Variants of an antibody Fv against the S1 motif domain of bS1A

The starting design was an antibody Fv that sat with both its heavy chain (HC) and its light chain (LC) against the target, the S1 motif domain of small ribosomal subunit protein bS1A from Synechocystis sp.

Target sequence: GDIVAGTVFSMESRGALIDIGAKTAAYIPIQEMSINRVDDPEEVLQPNETREFFILTDENEDGQLTLSIR

Starting design: VH: QVQLVQSGAEVKKPGSSVKVSCKASGKTFTPSTFSWVRQAPGQGLEYLGYIDMVNLLANYNEKFKGRVTITADKSTSTAYMELSSLRSEDTAVYYCARLSYDVKTDIQTMVWGQGTMVTVSS VL: DVVMTQSPLSLPVTLGQPASISCRSSQSLLPKFGDNSLNWFQQRPGQSPRRLIYKASIRDSGVPDRFSGSGSGTDFTLKISRVEAEDVGVYYCMQDFGQPDTFGQGTKLEIK

Here is the predicted structure of the unmutated complex.
């Protein structure tokens, strides 16, 4: 799939919010942060870390993308 | 506004399985998860697991892994919880709850279903 | 598993008076980046649970402002500034920082 650069700006209970330069933040579910089980999402993603993400789904009705590292 | 409607009450024999559904109606925004929580008569709340509605991957409380299966159908916005090898101790009200995050307003939203009574008796 | 311990377990309160419920977790619920993953729920008799507070202090939509949450790390408090008859029920704290999600034992609030 397509790739976008993004910066982690908020850790949430089921995933993380990613700033990709769009009007609406993107979302990455915890299960998409690694091919292995993720016990501590902060070991995989650091706050204010910029990296590349795969785009898992197209924009929803609110313009939000869902991302993956896998 | 999202509403969650669960399937009706069930009476089951020990050793059998039960599958409870939870349908979201109204506007459903992603990202969202459906969690399953149970409450035995006169007791507190106990978490079973959740499913992420974008990737359809489930996360389970290890206490129930091997007996619980959580699935979903994106096209109908419906989550399912199946509990196998039922025991009398599994008698409880089973609730679903949907958690979603609105990135525009930075507001988390949680809605609960009405609950499904599952009774396991001989 | 993260153990959530509530006190008191039974809380009789006079109408119009304040109430306070304590919740302690066996480990910190404060991530390196983000807010405490501590939630408060109300369950009225015969009803489904309803979330009152998330991220330790944020009131859920439609929750009256007489409910407030506070605390960080391992110690959290739910306060009701003036108890009303409709507040009767059981209150649970819950953490969703570590899997599995875990609840406190519940605090039964009654009007005395």
């Amino acid at each position: 799939g397509d790739i976008v650069a993004g910066t982690v700006f908020s850790m949430e209970s089921r995933g993380a919010l990613i700033d990709i330069g769009a009007k609406t933040a993107a979302y990455i579910p915890i299960q998409e942060m690694s091919i292995n089980r993720v016990d501590d999402p902060e070991e995989v993603l650091q706050p204010n870390e910029t990296r590349e993400f795969f785009i898992l789904t197209d924009e929803n009705e609110d313009g939000q993308l869902t991302l993956s590292i896998r | 506004q999202v509403q969650l409607v669960q399937s009706g009450a069930e009476v089951k024999k020990p050793g059998s399985s039960v599958k409870v559904s939870c349908k979201a109606s109204g506007k459903t925004f992603t990202p969202s998860t459906f969690s399953w929580v149970r409450q035995a008569p006169g007791q507190g709340l106990e978490y079973l697991g959740y499913i992420d509605m974008v990737n359809l991957l489930a996360n389970y409380n290890e206490k129930f892994k091997g007996r619980v299966t959580i699935t979903a159908d994106k096209s109908t916005s419906t989550a399912y919880m199946e509990l196998s090898s039922l025991r009398s101790e599994d008698t409880a009200v089973y609730y679903c709850a949907r958690l979603s995050y609105d990135v525009k307003t930075d507001i988390q939203t949680m809605v609960w279903g009405q609950g499904t009574m599952v009774t396991v008796s001989s | 598993d993260v153990v959530m311990t509530q006190s008191p377990l039974s809380l009789p309160v006079t109408l119009g008076q304040p109430a306070s419920i304590s919740c302690r977790s066996s480990q910190s619920l404060l991530p390196k980046f983000g807010d405490n993953s501590l939630n408060w729920f109300q369950q009225r008799p015969g009803q489904s649970p309803r979330r009152l507070i998330y991220k330790a202090s944020i009131r859920d939509s439609g929750v009256p402002d007489r409910f407030s949450g506070s605390g960080s790390g391992t110690d959290f408090t739910l306060k009701i500034s003036r108890v009303e008859a409709e507040d009767v029920g059981v209150y649970y704290c819950m953490q969703d920082f570590g899997q599995p999600d875990t609840f406190g034992q519940g605090t039964k609030l009654e009007i005395k």

All structures and binding changes here came from a structure prediction model's view of each interface, and none was measured. Numbering is sequential along each chain, and residues without an HC or LC label belong to the target.

The Fv surrounded target R14, with HC T33 and HC Y50 against it, HC S35 hydrogen bonded to it and LC D101 pairing with its charge. The second HC loop lay along P29, Q31 and E32, and the third reached L17, T24, A25 and Q64. LC F33 rested on F9, S10 and P47, while further salt bridges joined LC K55 to E12 and HC E62 to R37. Each mutant was built on, and compared with, the best design so far, called the template.

When HC N55H was introduced, predicted binding weakened. The asparagine had hydrogen bonded to E32. The histidine could not be placed reliably, so it is only an inference that a ring substituted poorly for the small amide.

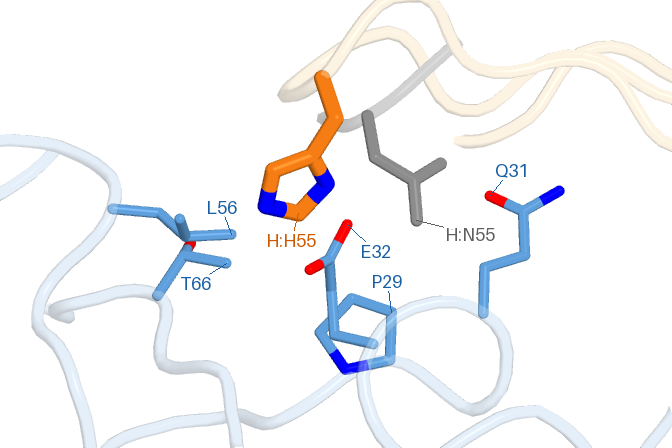
HC N55H near target P29, Q31 and E32, with the old side chain in gray, the new one in orange and target residues in blue. Throughout, dashed lines are the polar contacts of just the one model drawn; the text counts only contacts that most of the models share.

The double mutant HC T33Q/Y101M was a predicted step back from the template. HC T33 had leaned on R14 and HC Y101 on L17, but the positions of both replacements were uncertain. Neither change could be blamed alone, and the starting design remained the template.

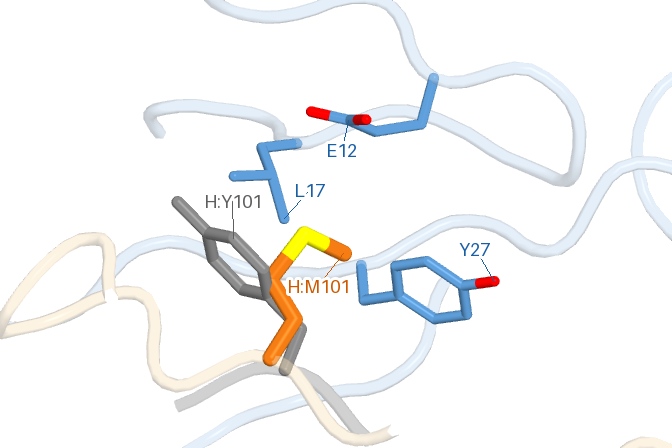
HC Y101M with target E12, L17 and Y27.

The HC D106L change helped modelled binding and was kept. The aspartate had made no lasting contact, whereas the leucine lay against F9 and L17, a nonpolar patch that probably suited a hydrocarbon better than a carboxylate. Elsewhere, HC F29 gained a backbone hydrogen bond to N60 and contact with E61, and HC V54 reached Y27, although LC K32 lost its packing against E42 and LC F33 its contact with S10.

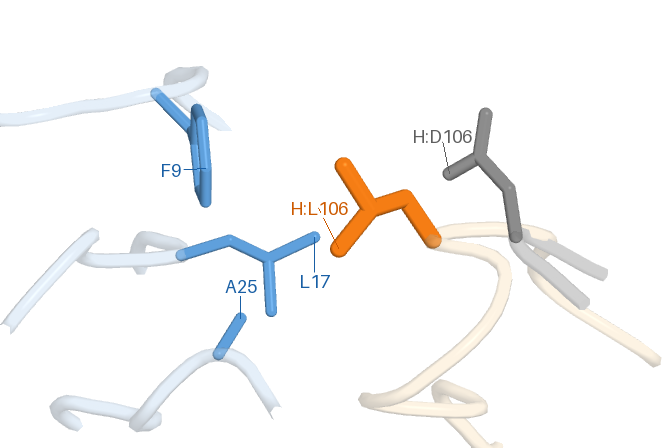
HC D106L with target F9, L17 and A25.

Incorporating HC N55T reduced predicted affinity, and the change was dropped. Threonine touched P29 and E32 but lacked the hydrogen bond to E32, and the new contacts of HC F29 and HC V54 disappeared. Together with the histidine result, this suggested that the site depended on the reach and geometry of the asparagine amide.

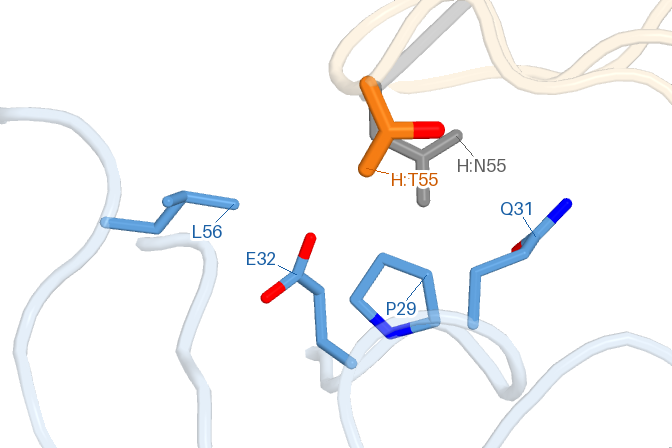
HC N55T with target P29, Q31 and E32.

For the HC Y50D mutant, computed affinity declined sharply. The tyrosine had lain against R14, and aromatic rings are good partners for arginine's flat, charged end. Losing that surface was a plausible cost, though the aspartate's placement was too uncertain to interpret. The template kept its tyrosine.

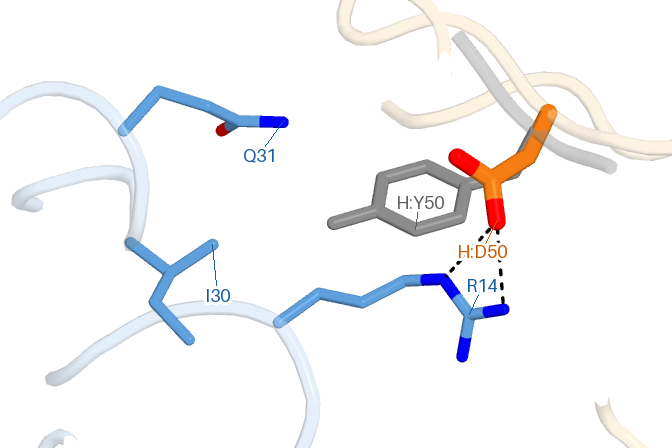
HC Y50D with target R14, I30 and Q31.

Predicted binding with LC K32Q held about level, so the template stayed as it was. Lysine and glutamine made the same backbone hydrogen bond to E42, which suggested that the positive charge added little in this setting.

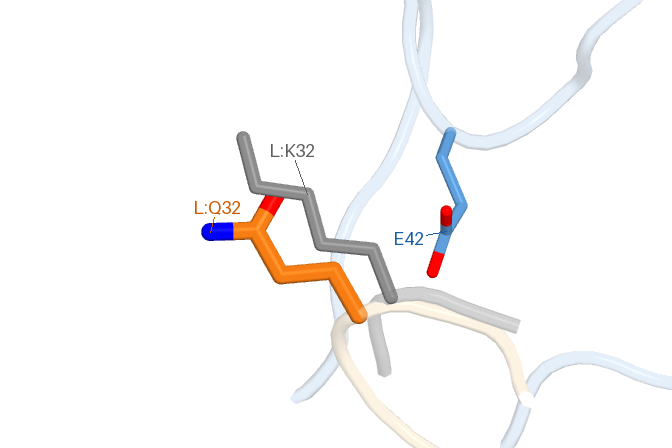
LC K32Q with target E42.

When LC P31N/S37L was introduced, modelled binding improved, and both changes entered the template. The proline had only grazed E42, while the asparagine hydrogen bonded to the backbone of M11, something a proline side chain cannot do. LC S37 had lacked a stable partner, and the leucine just brushed M11 and S13. Backbone hydrogen bonds also formed from HC T30 to Q64 and from HC A58 to Q31, and LC K32 settled against E42 again. Against that, LC F33 lost its backbone bond to E42 and HC K27 a salt bridge to D62. The bond to M11 was an attractive explanation, but the two changes were not separated.

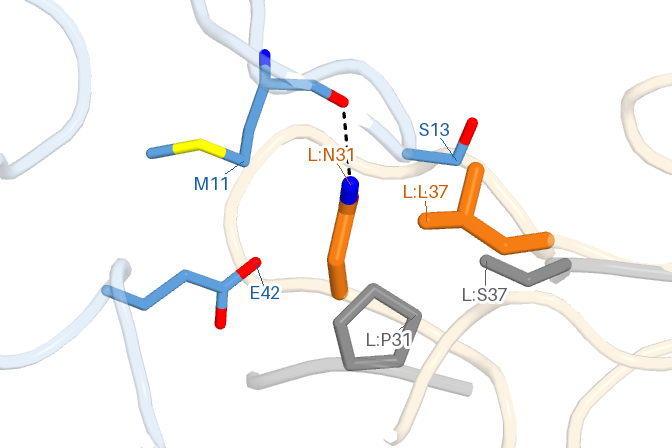
LC P31N/S37L with target M11, S13 and E42.

The HC T33D/LC K32S mutant was a predicted regression and was set aside. The aspartate kept the threonine's contact with R14 and added a salt bridge. The serine kept the backbone bond to E42 and the contact with P47, swapped packing against E42 for a hydrogen bond, and lost the lysine's bond to Q46. In the second HC loop, HC Y50 and HC L57 gained bonds to Q31, but HC D52 lost its bond to Y27, and HC V54 left Y27 and P29. Those losses may have outweighed the new charge pair, though neither change could be singled out.

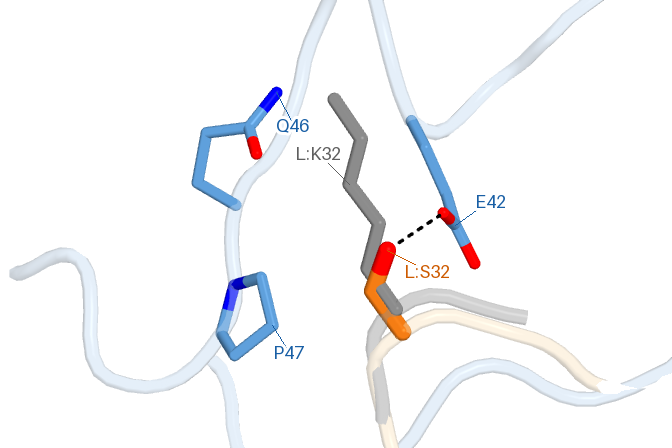
LC K32S with target E42, Q46 and P47.

The paired HC Y50W/Y101M changes were roughly neutral for predicted binding and were not kept. Tryptophan still covered R14 and also reached Q31, while methionine stayed on E12 and exchanged Y27 for L17. HC L57 and HC N59 gained bonds to Q31, HC D52 and HC V54 lost the same contacts as in the previous mutant, and LC D35 came close to the like-charged E12. Another aromatic ring thus seemed acceptable beside R14, unless the two changes had offset each other.

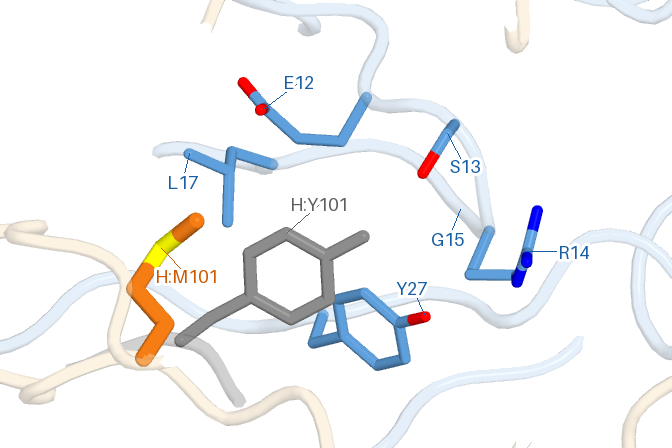
HC Y101M with target E12, R14, L17 and Y27.

Incorporating LC N31S/K32S lowered computed affinity, leaving the template unchanged. LC S31 lost the bond to the M11 backbone and only skimmed E42. LC S32 hydrogen bonded to E42 but gave up the lysine's packing and its bond to Q46. Farther off, HC K27 regained its salt bridge to D62, and the backbone bond to Q31 passed from HC A58 to HC L57. Serine may have been too short to reach M11, but that change was not tested alone.

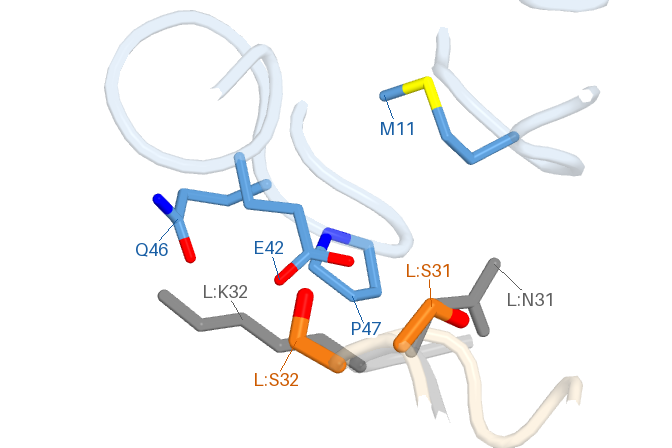
LC N31S/K32S with target M11, E42, Q46 and P47.

For the LC F97K mutant, predicted affinity improved, and it became the template. The phenylalanine had no consistent contact, and the lysine made only a glancing one with E42. A positive charge near that glutamate might have helped, but the contacts did not really explain the gain, especially as LC D35 moved close to the negative E12.

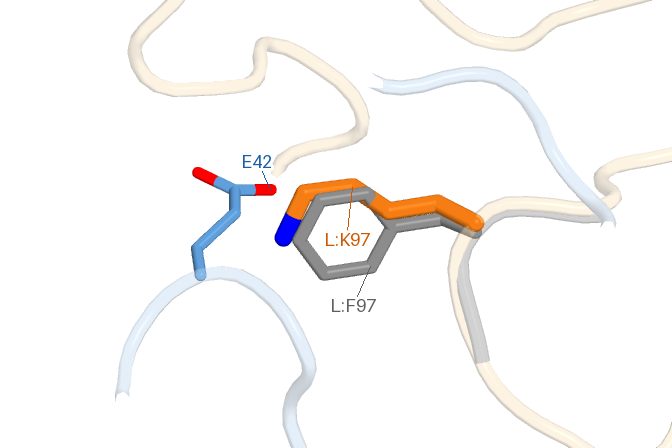
LC F97K with target E42.

Modelled binding with HC V103L/LC K32S improved, and both changes were carried forward. The leucine preserved the valine's main-chain hydrogen bond with A25 and its contacts with A25 and Q64, while trading T24 for the strand residues A26 and Y27. Next door, HC K104 gained contact with D62. The serine kept the backbone bond to E42 and the contact with P47, replaced packing against E42 with a hydrogen bond, and lost Q46. Since LC K32S had also appeared in two weaker mutants, fuller coverage of the strand by leucine was a reasonable guess, but no mutant isolated it.

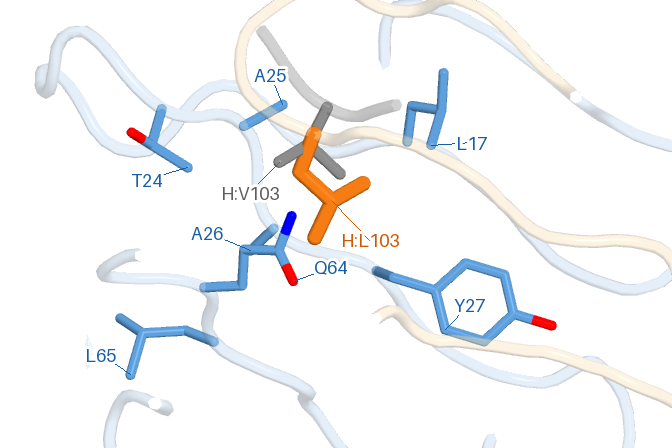
HC V103L with target T24, A25, A26, Y27 and Q64.

When HC Y50D was introduced into this newer template, predicted binding again weakened greatly, and the change was rejected. This time the aspartate could be placed, touching R14 and forming a salt bridge with it. However, HC S35 lost its bond to R14, and HC D52 and HC V54 both lost Y27. A charge pair apparently could not replace the ring, which may have supported the neighbouring contacts as well as covering the arginine.

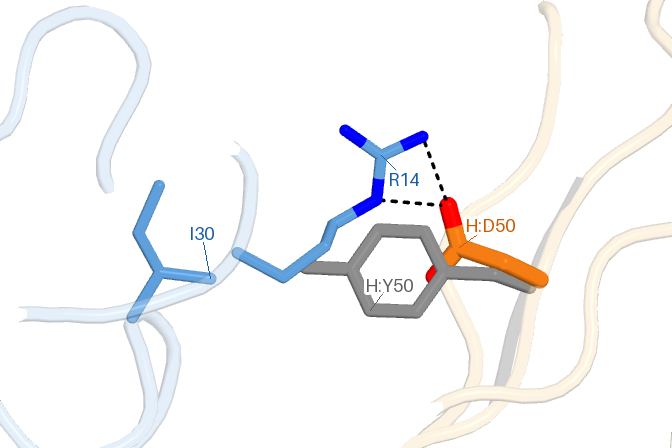
HC Y50D with target R14 and I30.

The HC D52N mutant fell behind the template in predicted binding and was dropped. Both side chains hydrogen bonded to Y27 and lay against P29, so the contacts offered no explanation. The negative charge may have mattered, with R14 nearby.

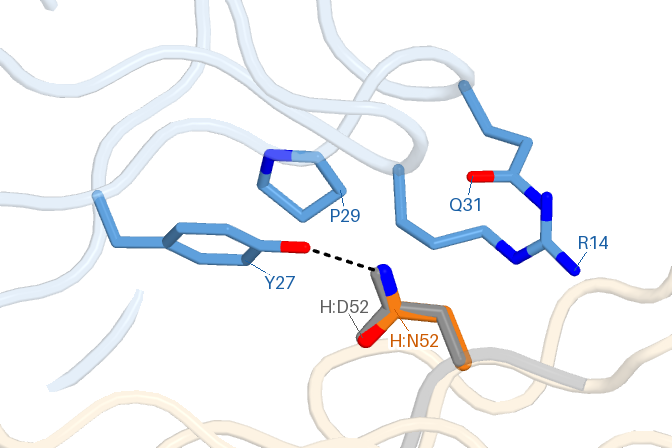
HC D52N with target R14, Y27 and P29.

The HC F29V change was about neutral for computed binding, and the phenylalanine stayed. It had made a backbone hydrogen bond to N60 and touched E61, whereas the valine had no persistent contact. Those interactions therefore seemed to contribute little.

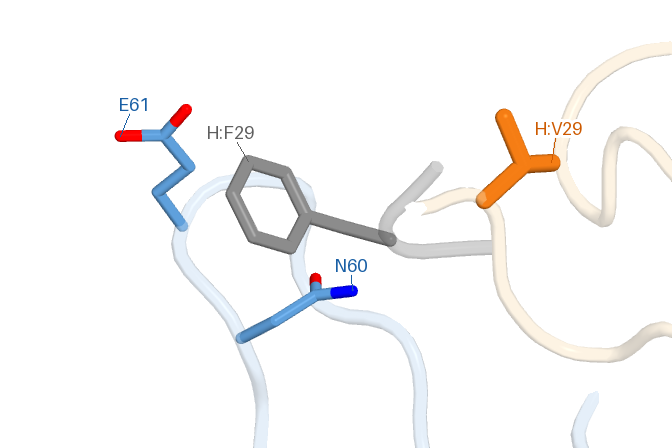
HC F29V with target N60 and E61.

Incorporating HC K104E/LC L37F reduced predicted affinity, and neither change was kept. The glutamate stayed against T24 and found a salt bridge with K23, but lost the lysine's packing against D62 and its bond to that residue's backbone. The phenylalanine pressed on M11, E12 and S13, which the leucine had only brushed. LC N31 lost its bond to the M11 backbone and moved against E42, while LC K55 bonded to M11 instead and LC D35 drew away from E12. Either the loss at D62 or crowding near M11 could have been responsible.

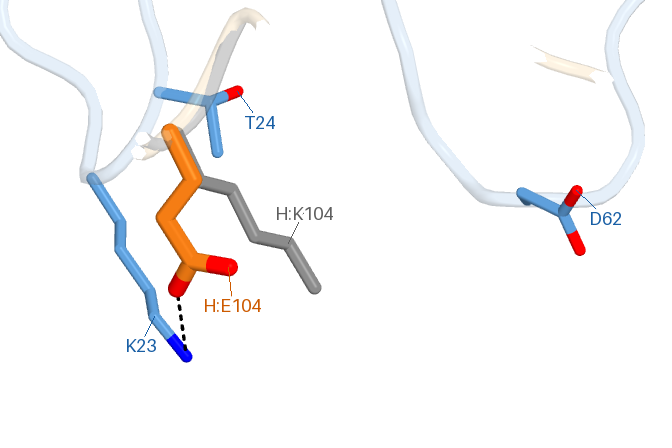
HC K104E with target K23, T24 and D62.

The best design overall carried HC V103L/D106L and LC P31N/K32S/S37L/F97K. It was predicted to bind far better than the start, and its interface was modelled with confidence.

Final design: VH: QVQLVQSGAEVKKPGSSVKVSCKASGKTFTPSTFSWVRQAPGQGLEYLGYIDMVNLLANYNEKFKGRVTITADKSTSTAYMELSSLRSEDTAVYYCARLSYDLKTLIQTMVWGQGTMVTVSS VL: DVVMTQSPLSLPVTLGQPASISCRSSQSLLNSFGDNLLNWFQQRPGQSPRRLIYKASIRDSGVPDRFSGSGSGTDFTLKISRVEAEDVGVYYCMQDKGQPDTFGQGTKLEIK

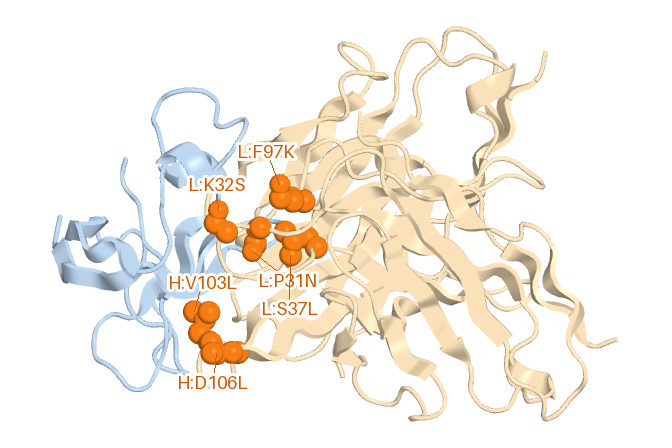
The whole final complex, with the target in pale blue, the binder in pale orange and the side chains that differ from the start as orange spheres.

Against this target, the predictions favored an aromatic ring at HC 50 beside R14, in a pocket completed by HC T33, HC S35 and LC D101. Along Y27, P29 and E32, they preferred aspartate at HC 52 and asparagine at HC 55. They favored leucine at HC 106 against F9, the clearest case of a nonpolar side chain paying off, and lysine at LC 97 for less evident reasons. With support only from paired changes, they also favored leucine at HC 103 along A25 to Y27, asparagine at LC 31 bonded to the M11 backbone, serine at LC 32 by E42 and leucine at LC 37. HC 29 tolerated a smaller side chain, and LC 32 did not appear to need a charge.

The predictions argued most strongly against exchanging the ring at HC 50 for aspartate. They also disfavored replacing the amide at HC 55, neutralizing HC 52, and the paired changes that broke the bond from LC 31 to M11. A new salt bridge was a poor guide by itself, since the mutants that placed an acid against R14 or K23 all lost other contacts and were predicted to bind more weakly.